# Fitting a minibinder to a Chloroflexota response regulator

The site on this target, a response regulator from Chloroflexota, poses a mixed chemical problem: hydrophobic side chains lie beside acidic and basic ones. A binder must cover the greasy surface without stranding the charges. Our 72-residue minibinder approaches it with two helices and an N-terminal loop. All structures and binding effects here are computed predictions, not measurements.

Target sequence: MESILMLNATAPPHTYTVVCLEDDYDLARLIEITLRFASTVVYVAHDGIHGLQLIRQHHPDLILLDLGLPGLNGLEVYAAIQNDPDLRDIPVFILTAIPSENYHDTHQALIDQAKAYIVKPFSVHALRDMLQSFLQHSA

Starting binder: MEPFSDDDLRELLLLAARLARKARRAYARFYEESGSGNSEEARQQFRQIIERWDETLGDIRRRFEARREARR

Modelled complex:
Amino acid sequence: MESILMLNATAPPHTYTVVCLEDDYDLARLIEITLRFASTVVYVAHDGIHGLQLIRQHHPDLILLDLGLPGLNGLEVYAAIQNDPDLRDIPVFILTAIPSENYHDTHQALIDQAKAYIVKPFSVHALRDMLQSFLQHSA
Amino acid sequence: MEPFSDDDLRELLLLAARLARKARRAYARFYEESGSGNSEEARQQFRQIIERWDETLGDIRRRFEARREARR
């Protein structure tokens, strides 16, 4: 793996990478457009297996994760991320239709590790502002 | 950051309208399939989802109209 060294101030600007896991094609497209801003690339997966492949391939700066995915569901994806030492430090924003208090207690500890829990539907401008601020200030 | 382009706003309006319609259809199916047996909590959650999508659509529509007004 090529190391991206941020050891000097003259390094080229970093392009932020986001992987979004969302099974509804219309919502995924809406999220993609919402997050289109300078220096950000968004990759979309519509199921958990493809989502994990994209995460492993791109090692993104942020994961947007819908817990209601078909196939390998979102909680299983999140557990896989947390159990992989190469991935578990990648920040996760949960983006789901289900309020956090409605999850079973055994899943709550995992959900509490997320950087944010965003209940759908959301303001597209508020989402853009939140993620832009997070990505640009978390480096 | 930069505001959405006009083309992006048009696409967002279409997508939000489709998502609002999907939420209403999902609620209608949920109600029909569950009858009066589903919980009030579940019905309230569906109503909130529909209301929030309608608010999102309205916000995008207002911003699109403001952009058009500014271009006159």

Each mutant is compared with the working design, the best so far. Residues belong to the binder unless marked as the target's.

## 1. D6→E and L12→Q

On helix 1, D6 has no stable target contact, while L12 rests against target L30 and I33. The mutant is more likely to bind, by the model, and both swaps carry forward. Q12 keeps that packing and adds a hydrogen bond to target T34, and W53 now reaches target L30. E6 remains uninvolved, so glutamine's amide is the likelier cause, though it is not tested alone.

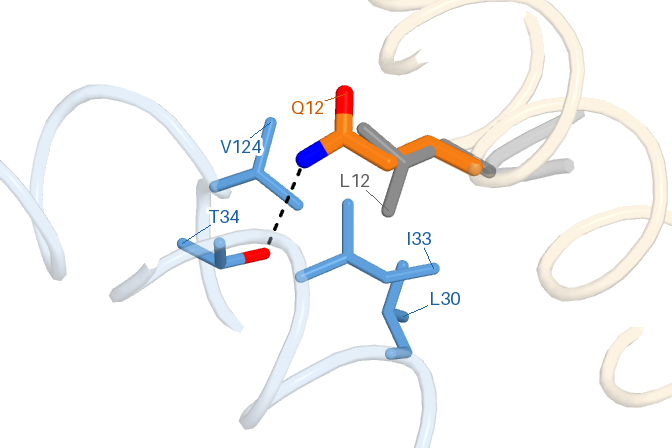
L12→Q beside target L30, I33 and T34, with the old side chain gray, the new one orange and target residues blue. These views use one predicted model apiece and draw its polar contacts as dashes; only those that persist from model to model count as bonds in the text.

## 2. L19→K

L19, on helix 1, lies against target D26 and L27. The predicted effect is strongly negative, and the binder cannot be placed reliably. Despite the acids nearby, this spot probably needs leucine's compact hydrophobic shape.

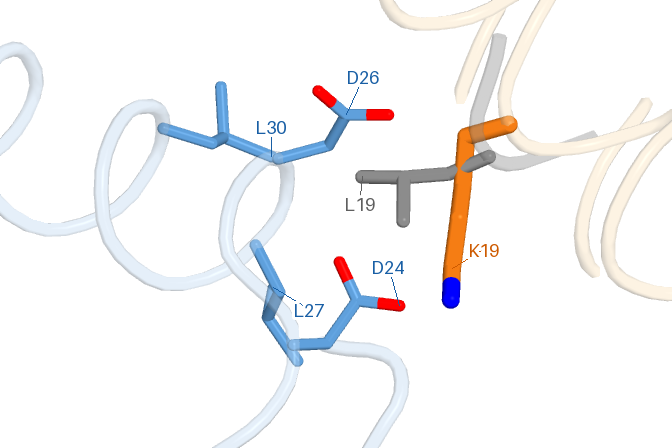
L19→K, overlaid on the earlier pose, near target D26 and L27.

## 3. E2→K and F4→H

In the loop, E2 makes a backbone hydrogen bond with target R128, and F4 contacts target T34, H125 and R128. The calculation strongly disfavors the pair. K2 moves to target A38, while H4 settles against target I33 and T34, hydrogen-bonding to the I33 backbone. R63 now sits near the like-charged target R128. The loop's rearrangement may be costly, but either swap could be responsible.

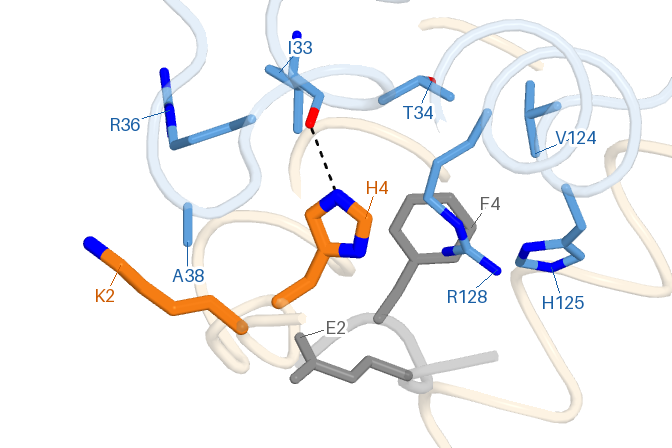
E2→K and F4→H among target I33, T34, A38 and R128.

## 4. M1→V and L19→Y

M1 lies against target R128, D129 and Q132, and L19 against target D26 and L27. This mutant is inferior by the score. V1 only grazes its partners, Y19 trades target D26 for D24, and W53 loses target L27 and L30. The ring may crowd the interface, although the shorter first residue could also contribute.

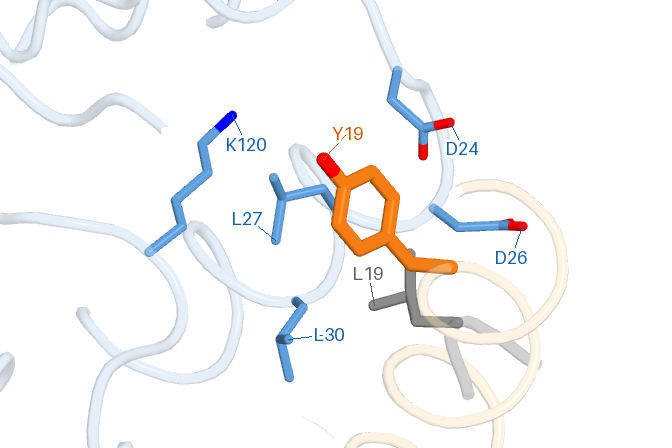
L19→Y near target D24, D26 and L27.

## 5. F4→M

F4, which contacts target T34, H125 and R128, now changes alone. Binding is less likely, by the model. M4 touches only target F37, suggesting that a flexible chain replaces the broad ring poorly, even though both are hydrophobic.

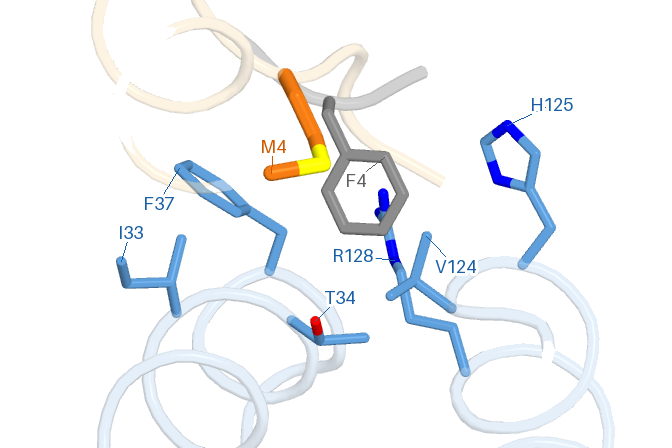
F4→M near target T34, F37, H125 and R128.

## 6. D59→T

D59, on helix 2, just brushes target H125. The predicted effect is negative. T59 makes no lasting contact, and so small an interface change does not readily explain the result.

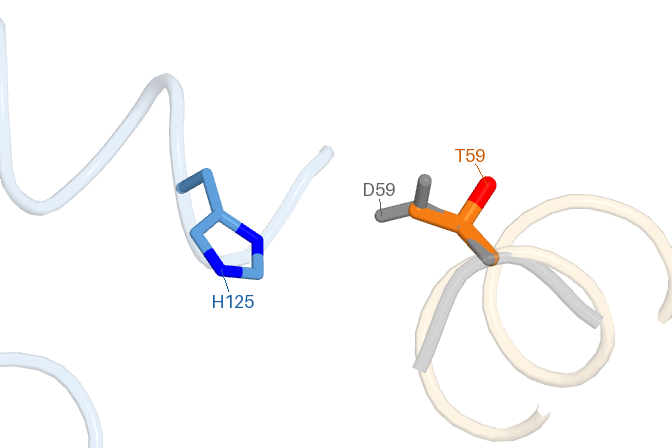
D59→T beside target H125.

## 7. F4→H and Q12→R

F4 contacts target T34, H125 and R128, while Q12 covers target L30 and I33 and hydrogen-bonds to T34. The mutant is far inferior by the score. No dependable binding arrangement emerges. A more polar ring and a bulky charge may both suit this largely hydrophobic patch badly.

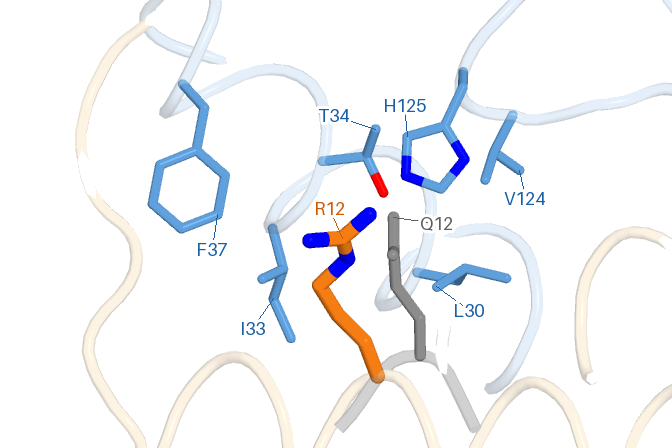
Q12→R near target L30, I33 and T34.

## 8. D8→N and K22→R

On helix 1, D8 touches target I33 and forms a salt bridge with target R36; K22 bridges target D24 and D26. The calculation disfavors this mutant. R22 keeps both bridges, but N8 has only a hydrogen bond to the target I33 backbone. Q12 switches its bond from target T34 to H125, and W53 leaves target L30. Losing D8's charge is a plausible, unisolated cause.

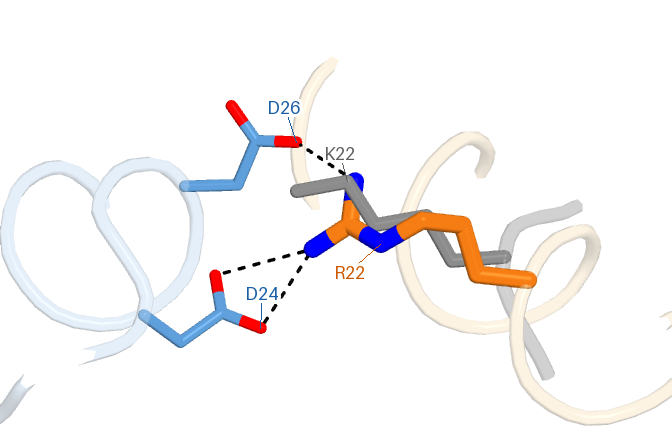
K22→R beside target D24 and D26.

## 9. T56→I and R72→Q

T56, on helix 2, only skims target F122 in the working design, and terminal R72 has no stable contact. The predicted effect is positive, so both swaps are kept. I56 nestles against target P121 and F122, while Q72 stays uninvolved. Replacing a hydroxyl with more hydrocarbon probably suits those nonpolar rings, though the swaps are not separated.

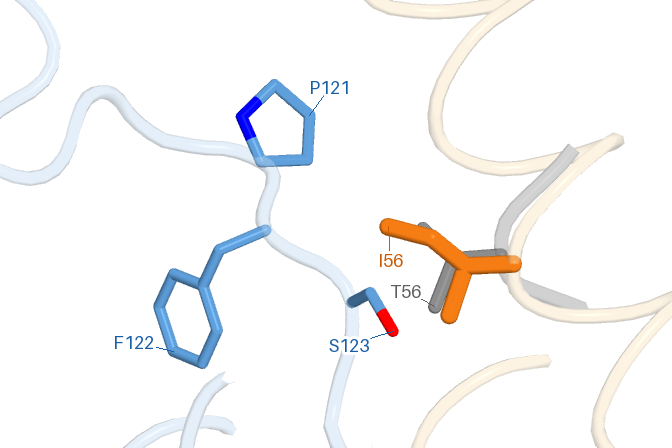
T56→I beside target P121, F122 and S123.

## 10. K22→N and R52→E

K22 pairs with target D24 and D26, and R52, on helix 2, leans on target P121. This mutant is much less likely to bind, by the model. Neither replacement holds a contact; I56 gains target S123, but I60 loses target V124. The missing salt bridges and lost packing may both matter.

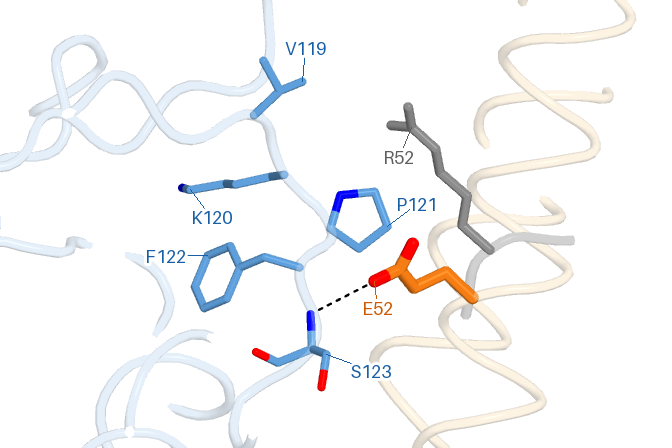
R52→E near target K120, P121 and F122.

## 11. I49→V

I49, on helix 2, makes glancing contact with target P121. The predicted effect is about neutral, and I49 stays. V49 does pack against the proline, so this edge apparently tolerates either branched side chain.

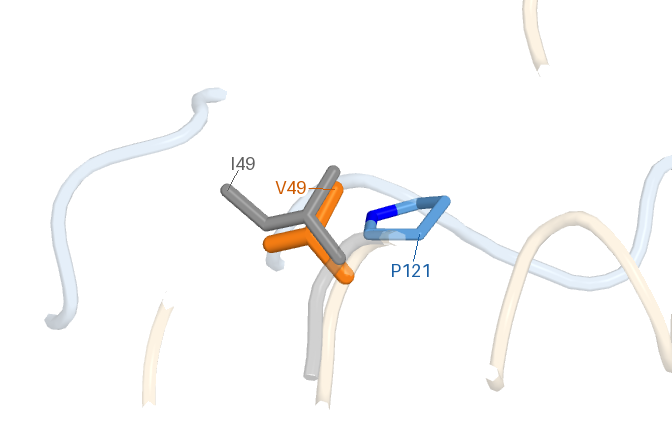
I49→V beside target P121.

## 12. L19→F

L19 again starts against target D26 and L27. The swap is strongly disfavored by the calculation. F19 touches target D24, L27 and K120; F4 and Q12 gain target V124, while W53 loses target L30. As with tyrosine, a ring seems to disturb neighboring packing, so hydrophobicity alone appears insufficient.

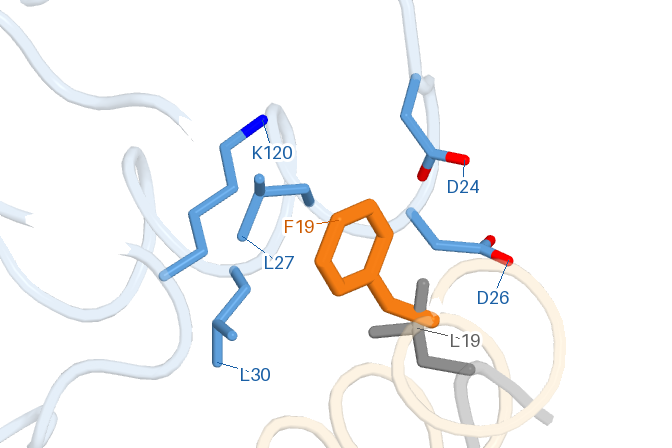
L19→F among target D24, D26, L27 and K120.

## 13. F4→K and K22→N

F4 lies against target T34, H125 and R128, and K22 bridges target D24 and D26. By the score, the mutant is greatly inferior, and its placement is uncertain. It removes a ring and a paired charge while putting lysine near a basic target residue, any of which could hurt.

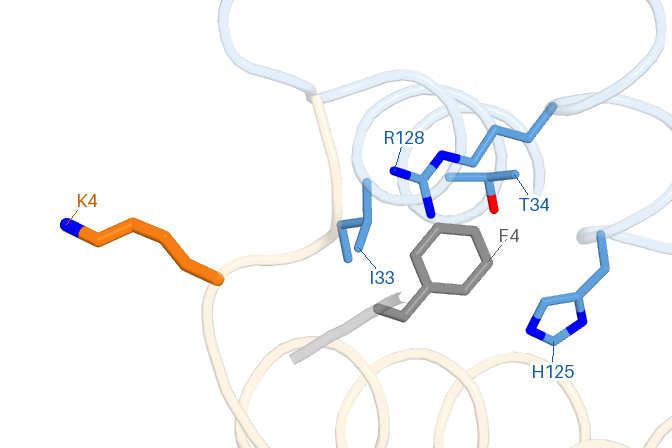
F4→K, overlaid on the earlier pose, near target T34, H125 and R128.

## 14. Q12→N and L15→H

Q12 touches target L30, I33 and T34; L15, one turn along, covers target D26, R29 and L30. The predicted effect is sharply negative, with no trustworthy model of the complex. Asparagine may be too short to reach target T34, and histidine too polar for target L30.

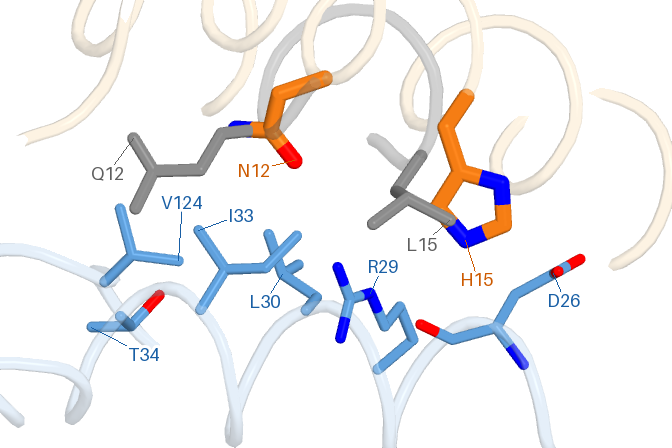
Q12→N and L15→H, overlaid on the earlier pose, near target R29, L30, I33 and T34.

## 15. R18→V

R18, on helix 1, lies along target D26 and forms a salt bridge with it. The model makes binding far less likely and finds no convincing placement. This lone swap suggests that the bridge matters, although valine is also a poorer helix former.

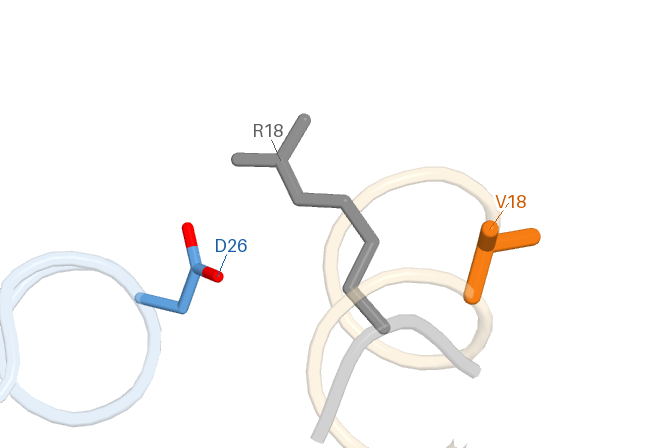
R18→V, overlaid on the earlier pose, beside target D26.

## 16. E11→G and L19→P

E11 bridges target R29 and touches target I33, while L19 rests on target D26 and L27. The calculation heavily disfavors the pair, and the binder's position is unresolved. Besides removing these side chains, glycine and proline probably destabilize helix 1.

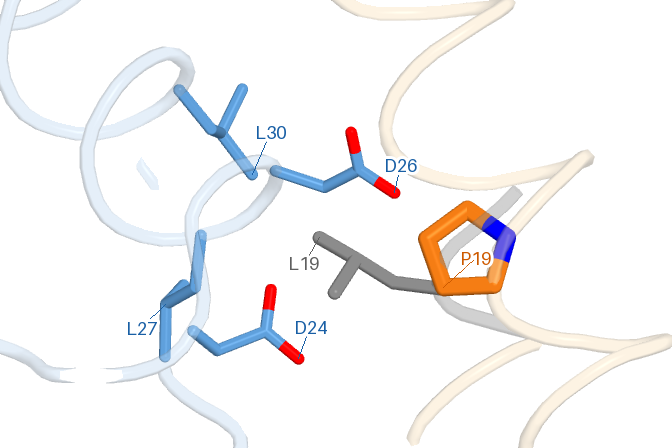
L19→P, overlaid on the earlier pose, near target D26 and L27.

## 17. L9→A

L9, on helix 1, scarcely reaches target H125. The mutant is superior by the score and becomes the working design. A9 has no steady contact, but F4 moves from target T34 and H125 to I33 and F37. I56 gains target S123, and E2 loses its bond to target R128. Removing bulk may let F4 find a more hydrophobic seat.

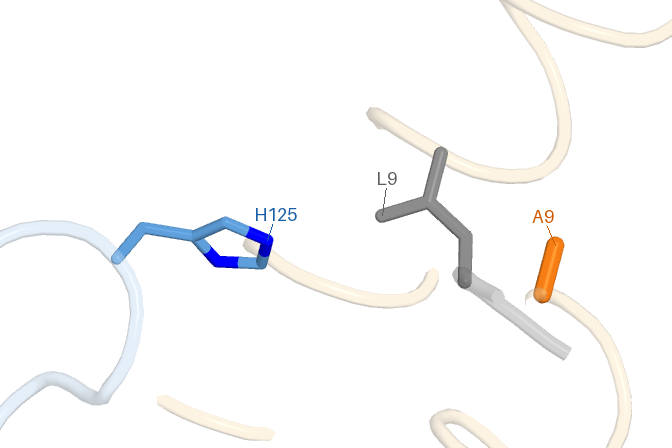
L9→A beside target H125.

## What this target wants

The best design carries D6→E, L9→A, L12→Q, T56→I and R72→Q. It is far superior to the start by the score, and its interface is predicted with confidence.

Final binder: MEPFSEDDAREQLLLAARLARKARRAYARFYEESGSGNSEEARQQFRQIIERWDEILGDIRRRFEARREARQ

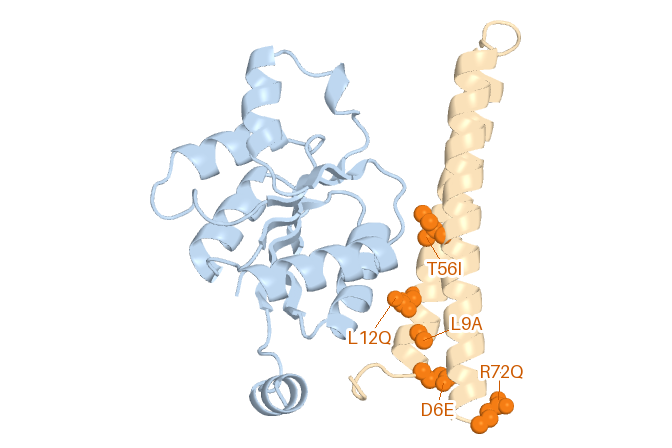
The final complex, with the target pale blue, the binder pale orange and side chains that differ from the start as orange spheres.

The predictions favor a hydrophobic center on helix 1, with L15 and L19 covering target L30 and L27. Beside it, Q12 both packs and hydrogen-bonds to target T34. Complementary charges flank these residues: R18 and K22 face the target's acidic D24/D26 patch, while D8 and E11 meet target R36 and R29. Of these charges, only R18 is tested alone.

Elsewhere, the calculations favor phenylalanine at position 4 against target I33 and F37, with a small residue at 9. On helix 2, I49, R52, W53 and I56 gather around target P121, and I56 extends to target F122 and S123.

They argue against rings or lysine at 19, replacing F4, removing the paired charges, and helix breakers in helix 1.